Designing a nanobody against a DUF1904 domain-containing protein

A histidine, able both to hydrogen-bond and to lie against aromatic rings, marks the helical site addressed here on a DUF1904 domain-containing protein from unclassified Gammaproteobacteria. All complexes are modeled, and the binding outcomes drawn from them are predictions, not measurements.

Target sequence: MSKFIATIQQGHNADDLREHLAKGLQNIAIESFGKEAANSEVKWKVIPKSFAWTAGKPSRTSALICVVPEDLEFETRAKFMAQINDYWVGQTGANPNELLIFTLNNGY

Starting nanobody: QVQLVESGGGLVQAGGSLRLSCAASRSDFSLYNMGWYRQAPGKQRELVADIFSDGDIFYADSVKGRFTIARDNAKNTAYLQMNSLKPEDTAVYYCNAWSPKGDTRNLWGQGTQVTVSS

Here is the predicted structure of the unmutated complex.
Amino acid sequence: MSKFIATIQQGHNADDLREHLAKGLQNIAIESFGKEAANSEVKWKVIPKSFAWTAGKPSRTSALICVVPEDLEFETRAKFMAQINDYWVGQTGANPNELLIFTLNNGY
Amino acid sequence: QVQLVESGGGLVQAGGSLRLSCAASRSDFSLYNMGWYRQAPGKQRELVADIFSDGDIFYADSVKGRFTIARDNAKNTAYLQMNSLKPEDTAVYYCNAWSPKGDTRNLWGQGTQVTVSS
């Protein structure tokens, strides 16, 4: 099943939008992977400001870890990751250079 | 070609009301999640209200109880009723649409100015 882990820093716009963002992430997962993704949950981790670093210095980087079905075709995975990026950035106004998206195979 | 056209903005006194409309040119409108965003000068764009294709609704805390979002799928239109307006509501208001089922890109209107005078 699809599962999301969202790590954000204190004060990030996404923190006020959790239910809204979770709804949209679930919509994308259902479209990509079918009804079995309907129970996709988002686990939220909020860390203090400056507890994320990029290129050797404090950054505003957030991370989304998405558990996806095994053996996805490349195009399906890439489309899913692009949809997640476009949704998150569009809804939060976040800088796309401050968002990392990871996909992990189901059964890890 | 898909277009979103906002209307209904303008100048209003504090405590007044405005109703924004967002007309879409797509026949698959019912598949889209629709939202209203606003941006004041020097500020980041922020969500005002969102209505999903399944009817779920979200409001920003700053507008809860004052604004109401609705959609009319037969008319391909989303509405934002704005009551008890405050000077802090002054911004350009943008309509947004997206769908994971069809065109997955976020679609944005060009915006409509809302100005609330004290």

Numbering runs sequentially along each chain, not by an antibody scheme. At the start, the binder's CDR2 surrounds that histidine, target H20, and nearby K23. CDR3 reaches target I28, E31 and Y87, while the framework meets target N13, L17 and Q91. All mutations are in the binder, and each mutant is compared with the parent sequence, the best design so far.

Mutant 1. Problem: What do P100->G and K101->D do in CDR3? Solution: They are computed to be unfavorable. P100 rests against target N27, I28 and E31, and K101 against E31, but the mutant has no reliable placement. Glycine may loosen the loop, and aspartate may repel the target glutamate.

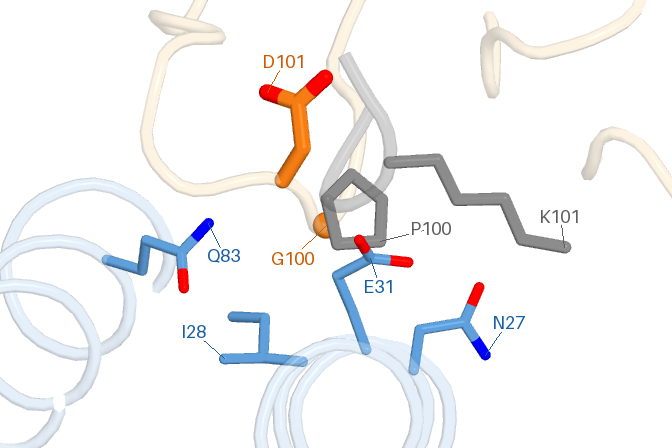
P100->G and K101->D overlaid on the parent pose near target N27, I28 and E31, with old side chains gray, new ones orange and target residues blue. The close-ups each come from a single predicted structure, whose polar contacts are dashed; the text goes by what most predictions agree on, which may be fewer bonds.

Mutant 2. Problem: How do D50->E and F58->W fare in CDR2? Solution: The computed effect is unfavorable. D50 hydrogen-bonds to target H20, and F58 lies along target E19, H20 and K23. Larger side chains may crowd the histidine, though the mutant's pose is uncertain.

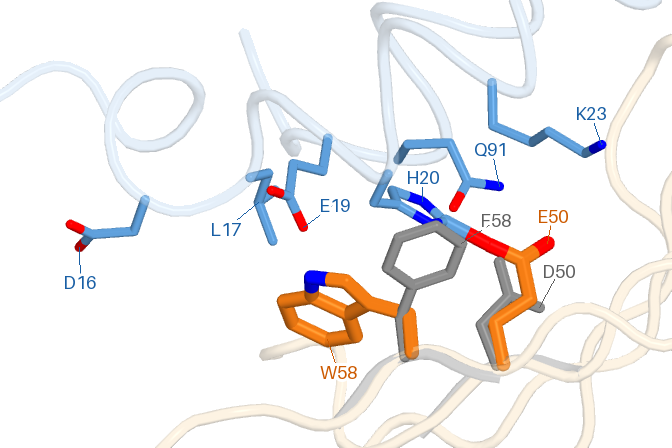
D50->E and F58->W beside target E19, H20 and K23.

Mutant 3. Problem: What follows from N33->Q in CDR1 and G102->A in CDR3? Solution: This pair is computed to be strongly favorable and joins the parent sequence. N33 only grazes target N27, whereas Q33 lies against target Y87 and hydrogen-bonds to it. Binder W98 gains target Q83 and D86, while contacts around F52 and F58 shift. Position 102 makes no lasting contact either way, so glutamine's longer reach is the likelier explanation, although the mutations are not tested apart.

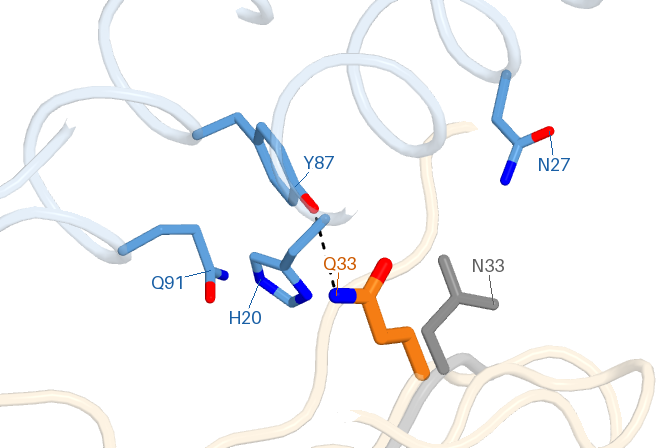
N33->Q among target H20, N27, Y87 and Q91.

Mutant 4. Problem: What about M34->I in CDR1 with I57->T in CDR2? Solution: The result is computed to be about neutral, and the parent sequence stays. Neither position steadily touches the target before or after, which may explain the indifference.

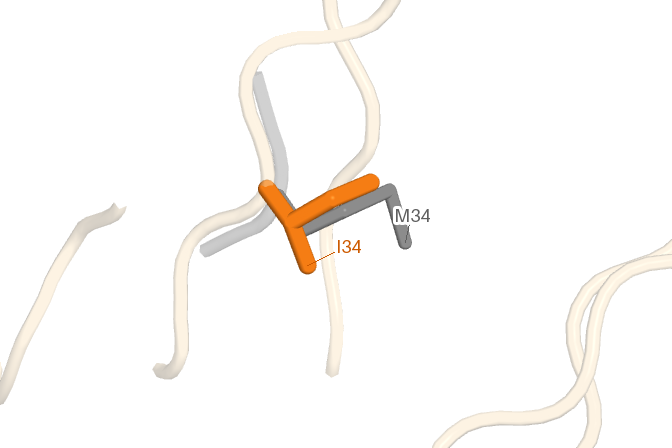
M34->I, with no target residue near enough to draw.

Mutant 5. Problem: How does the design respond to F52->I in CDR2 and K101->I in CDR3? Solution: The change is computed to be strongly unfavorable. F52 sits against target H20 and K23, and K101 against target E31; the mutant cannot be placed with confidence. Branched isoleucine may be a poor substitute for a flat ring, a positive charge, or both.

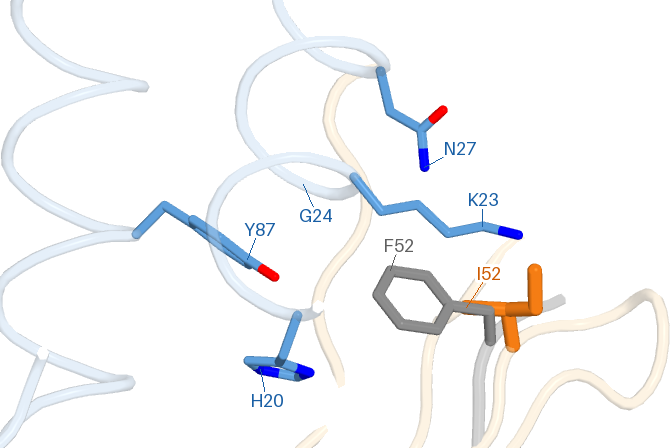
F52->I overlaid on the parent pose near target H20, K23 and G24.

Mutant 6. Problem: What comes of F58->H in CDR2 and P100->Q in CDR3? Solution: Together they are computed to be highly unfavorable. In the parent sequence, F58 covers target L17 and H20, and P100 meets target I28 and E31. No dependable pose emerges, perhaps because both replacements make nonpolar contact surfaces more polar.

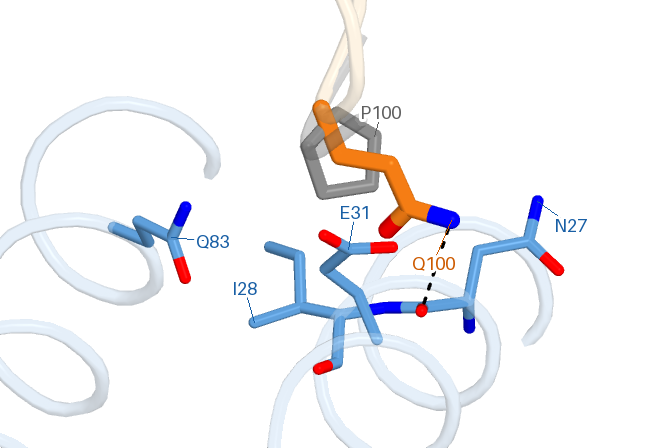
P100->Q near target N27, I28, E31 and Q83.

Mutant 7. Problem: Where do L31->I in CDR1 and D50->S in CDR2 lead? Solution: They are computed to be favorable, and both are carried forward. Position 31 has no steady contact, while S50 keeps the hydrogen bond to target H20 with a smaller, neutral side chain. Binder Q33 and N96 gain hydrogen bonds to target Q91, and F58 regains target E19. Serine may let its neighbors settle closer.

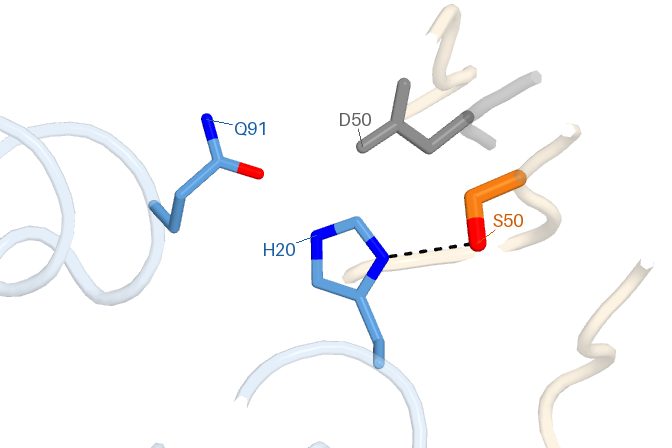
D50->S beside target H20 and Q91.

Mutant 8. Problem: What happens with D54->W and D56->T in CDR2? Solution: The computed outcome is strongly unfavorable. Both aspartates form salt bridges with target K23. W54 instead leans on target N27, T56 has no stable partner, and binder F58 loses target E19. The new ring contact apparently cannot replace charge pairing with the lysine.

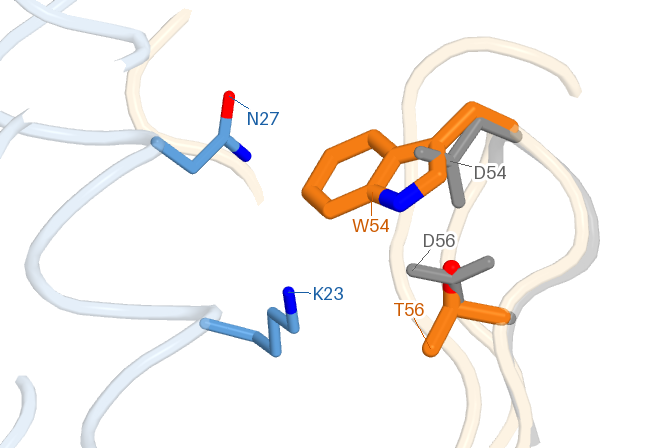
D54->W and D56->T near target K23 and N27.

Mutant 9. Problem: How do D56->S in CDR2 and N96->K in CDR3 compare with the parent sequence? Solution: They are computed to be unfavorable. D56's salt bridge to target K23 and N96's hydrogen bond to target Q91 disappear. The binder adopts a different pose, with S56 brushing target H20 and Q91, and K96 hydrogen-bonding to target N13. The original contacts may help set its orientation.

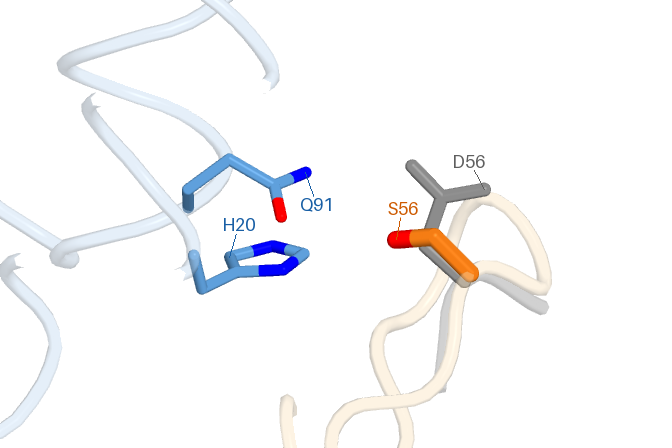
D56->S near target H20 and Q91, with the old binder overlaid on the new pose.

Mutant 10. Problem: What if Q33->G in CDR1 accompanies S50->D in CDR2? Solution: This is computed to be very unfavorable. Q33 hydrogen-bonds to target Y87 and Q91, and S50 to target H20; the mutant's contacts are uncertain. Earlier designs hold a pose with D50, so removal of the glutamine side chain is the stronger suspect.

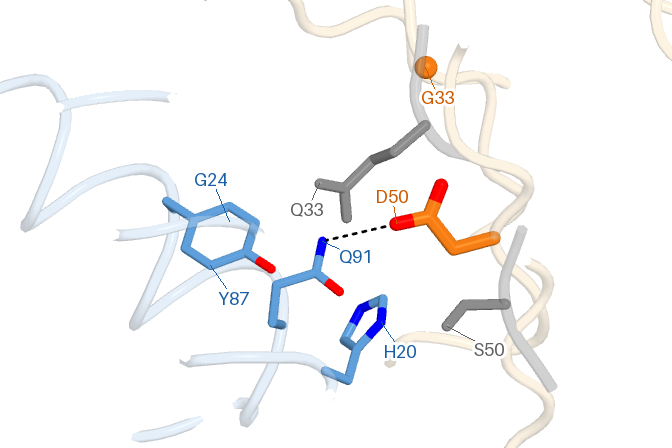
Q33->G and S50->D among target H20, Y87 and Q91.

Mutant 11. Problem: What is the effect of F52->R in CDR2 and N96->S in CDR3? Solution: It is computed to be strongly unfavorable. F52 spans target H20, K23 and G24, and N96 hydrogen-bonds to target Q91. The mutant lacks a trustworthy pose, but arginine could repel the target lysine, and serine could fall short of the glutamine.

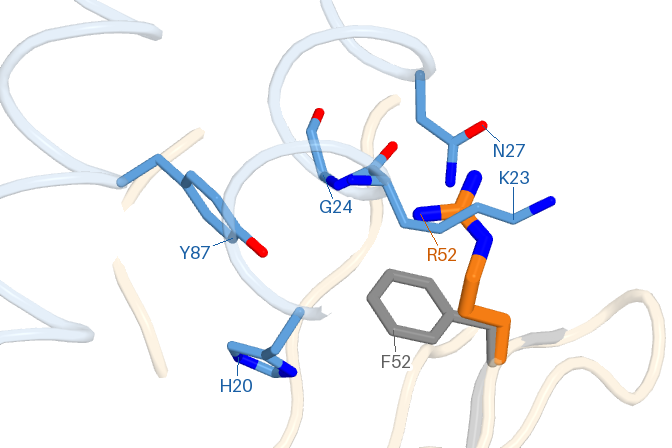
F52->R overlaid on the parent pose near target H20, K23 and G24.

Mutant 12. Problem: How does F52->E in CDR2 fare with K101->R in CDR3? Solution: The pair is computed to be highly unfavorable. No convincing complex results. K101 only skims target E31 and arginine retains its charge, which points toward the loss of F52 from target H20, K23 and G24. That patch seems to prefer a ring to either charge.

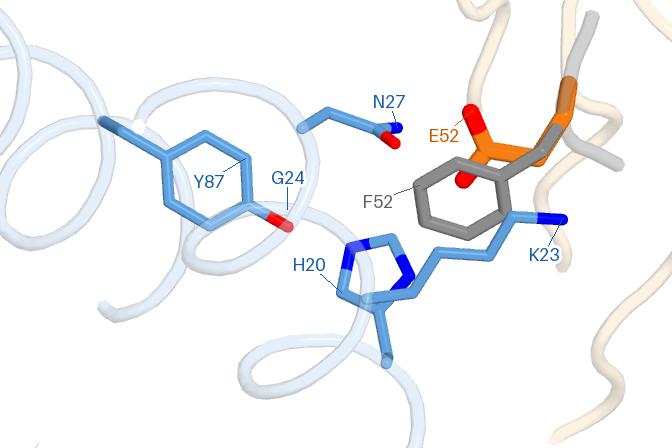
F52->E beside target H20, K23 and G24.

Mutant 13. Problem: What do S50->T and D54->E bring to CDR2? Solution: Their computed effect is unfavorable. T50 keeps the hydrogen bond to target H20 and E54 the salt bridge to target K23, each adding close contact with its partner. However, binder Q33 loses its hydrogen bond to target Q91, possibly because threonine's extra methyl disturbs the local fit.

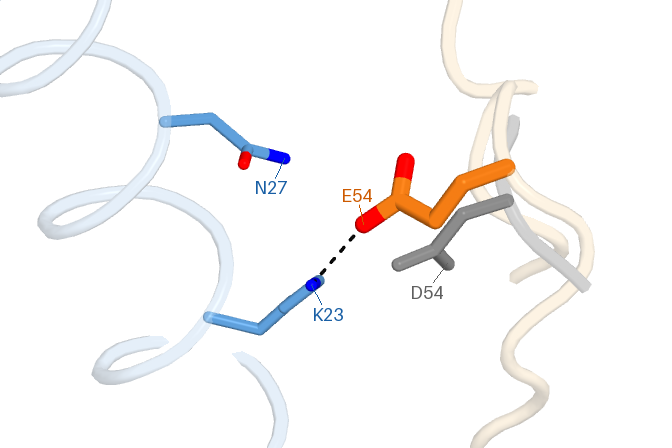
D54->E near target K23 and N27.

Mutant 14. Problem: What results from F52->L and F58->N in CDR2? Solution: The mutant is computed to be strongly unfavorable. The phenylalanines together cover target E19, H20, K23 and G24, and without them the binder's position is unresolved. Broad aromatic faces probably suit this helix better than smaller side chains do.

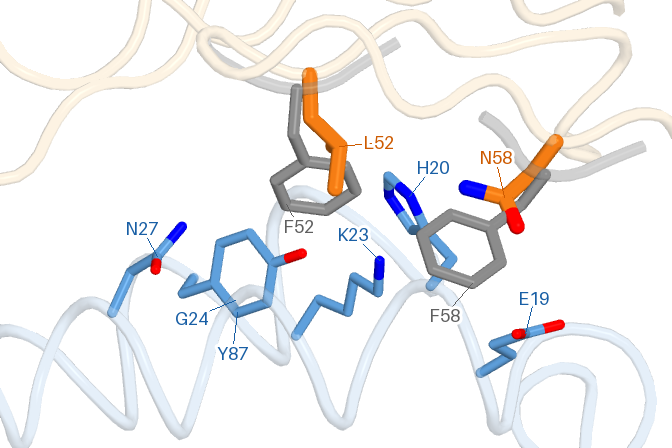
F52->L and F58->N along target E19, H20, K23 and G24.

Mutant 15. Problem: What about D54->E in CDR2 with P100->L in CDR3? Solution: Predicted binding is essentially unchanged, so neither is kept. E54 retains the salt bridge to target K23 and hydrogen-bonds to target N27. L100 touches target I28, E31 and Q83 but lacks proline's backbone hydrogen bond to Q83. Elsewhere, Q33 gains target H20, while W98 loses target I28. Gains and losses may cancel.

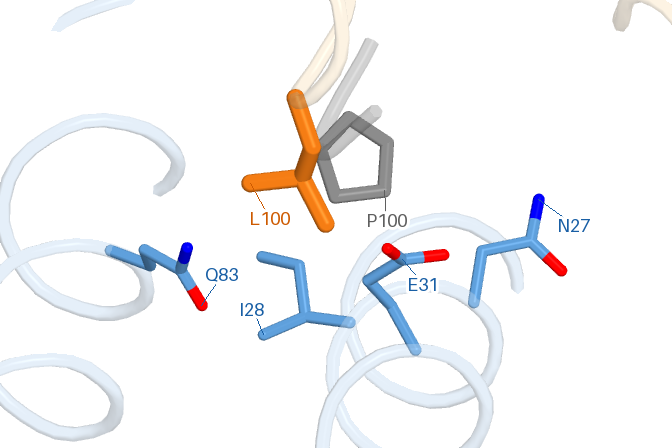
P100->L near target I28, E31 and Q83.

Mutant 16. Problem: How do D56->N in CDR2 and R105->K in CDR3 turn out? Solution: They are computed to be very unfavorable. D56 forms a salt bridge with target K23, while R105 forms one with target D86 and touches Q83. Neutralizing the aspartate may be costly, but the mutant has no reliable pose to confirm this.

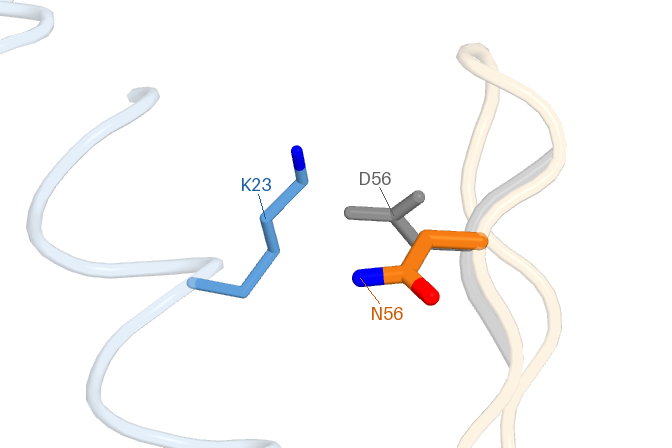
D56->N overlaid on the parent pose beside target K23.

Mutant 17. Problem: And F58->N in CDR2 with R105->K in CDR3? Solution: The computed result is strongly unfavorable. F58's ring is removed from target E19, H20 and K23, and the new placement is doubtful. Losing that ring is a plausible cause, although R105->K, shared with the previous mutant, could contribute to both outcomes.

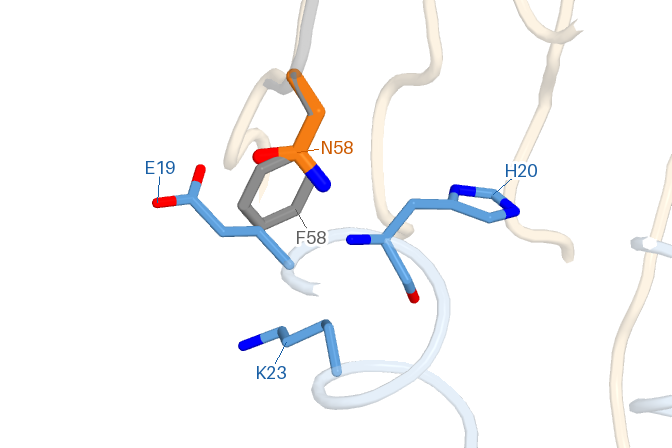
F58->N overlaid on the parent pose near target E19, H20 and K23.

Mutant 18. Problem: What do W98->Y and R105->G do in CDR3? Solution: The pair is computed to be favorable and is kept. Y98 preserves tryptophan's contacts with target I28 and Y87, while G105 gives up target Q83 and D86. Binder K101 gains a salt bridge to target E31, and Y37 and N106 gain hydrogen bonds to the target backbone at Q91 and D86, respectively. A smaller ring, a more flexible loop, or both may allow this adjustment.

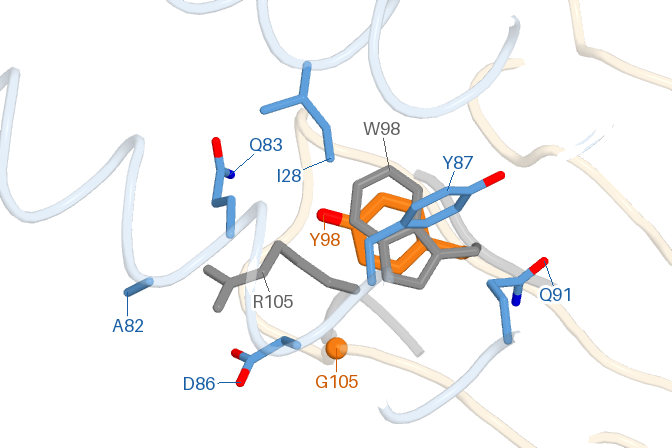
W98->Y and R105->G among target I28, Q83, D86 and Y87.

Mutant 18 is the best design overall, computed to be far more favorable than the start. It carries L31->I, N33->Q, D50->S, W98->Y, G102->A and R105->G.

Final sequence: QVQLVESGGGLVQAGGSLRLSCAASRSDFSIYQMGWYRQAPGKQRELVASIFSDGDIFYADSVKGRFTIARDNAKNTAYLQMNSLKPEDTAVYYCNAYSPKADTGNLWGQGTQVTVSS

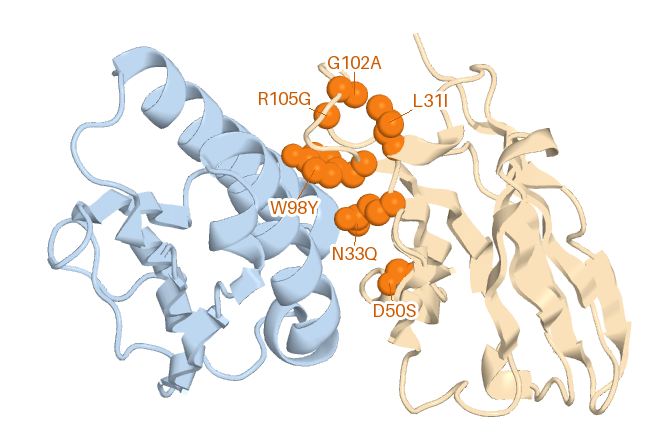
The final complex, with the target pale blue, the binder pale orange and side chains that differ from the start as orange spheres.

Because the mutations come in pairs, preferences at single positions remain inferences. Around target H20 and K23, the predictions favor phenylalanines at binder positions 52 and 58, a small hydrogen-bonding serine at 50, and acidic side chains at 54 and 56. Toward target Y87 and Q91, they favor glutamine at 33, supported by hydrogen bonds from binder Y37, N96 and N106. Near target I28 and E31, they favor an aromatic ring at 98, nonpolar proline or leucine at 100, and lysine at 101.

The predictions argue against replacing the CDR2 phenylalanines, removing the negative charges beside target K23, enlarging binder position 50 or stripping the side chain from 33. Not every salt bridge needs preserving: the one from binder R105 is absent from the design with the best predicted binding.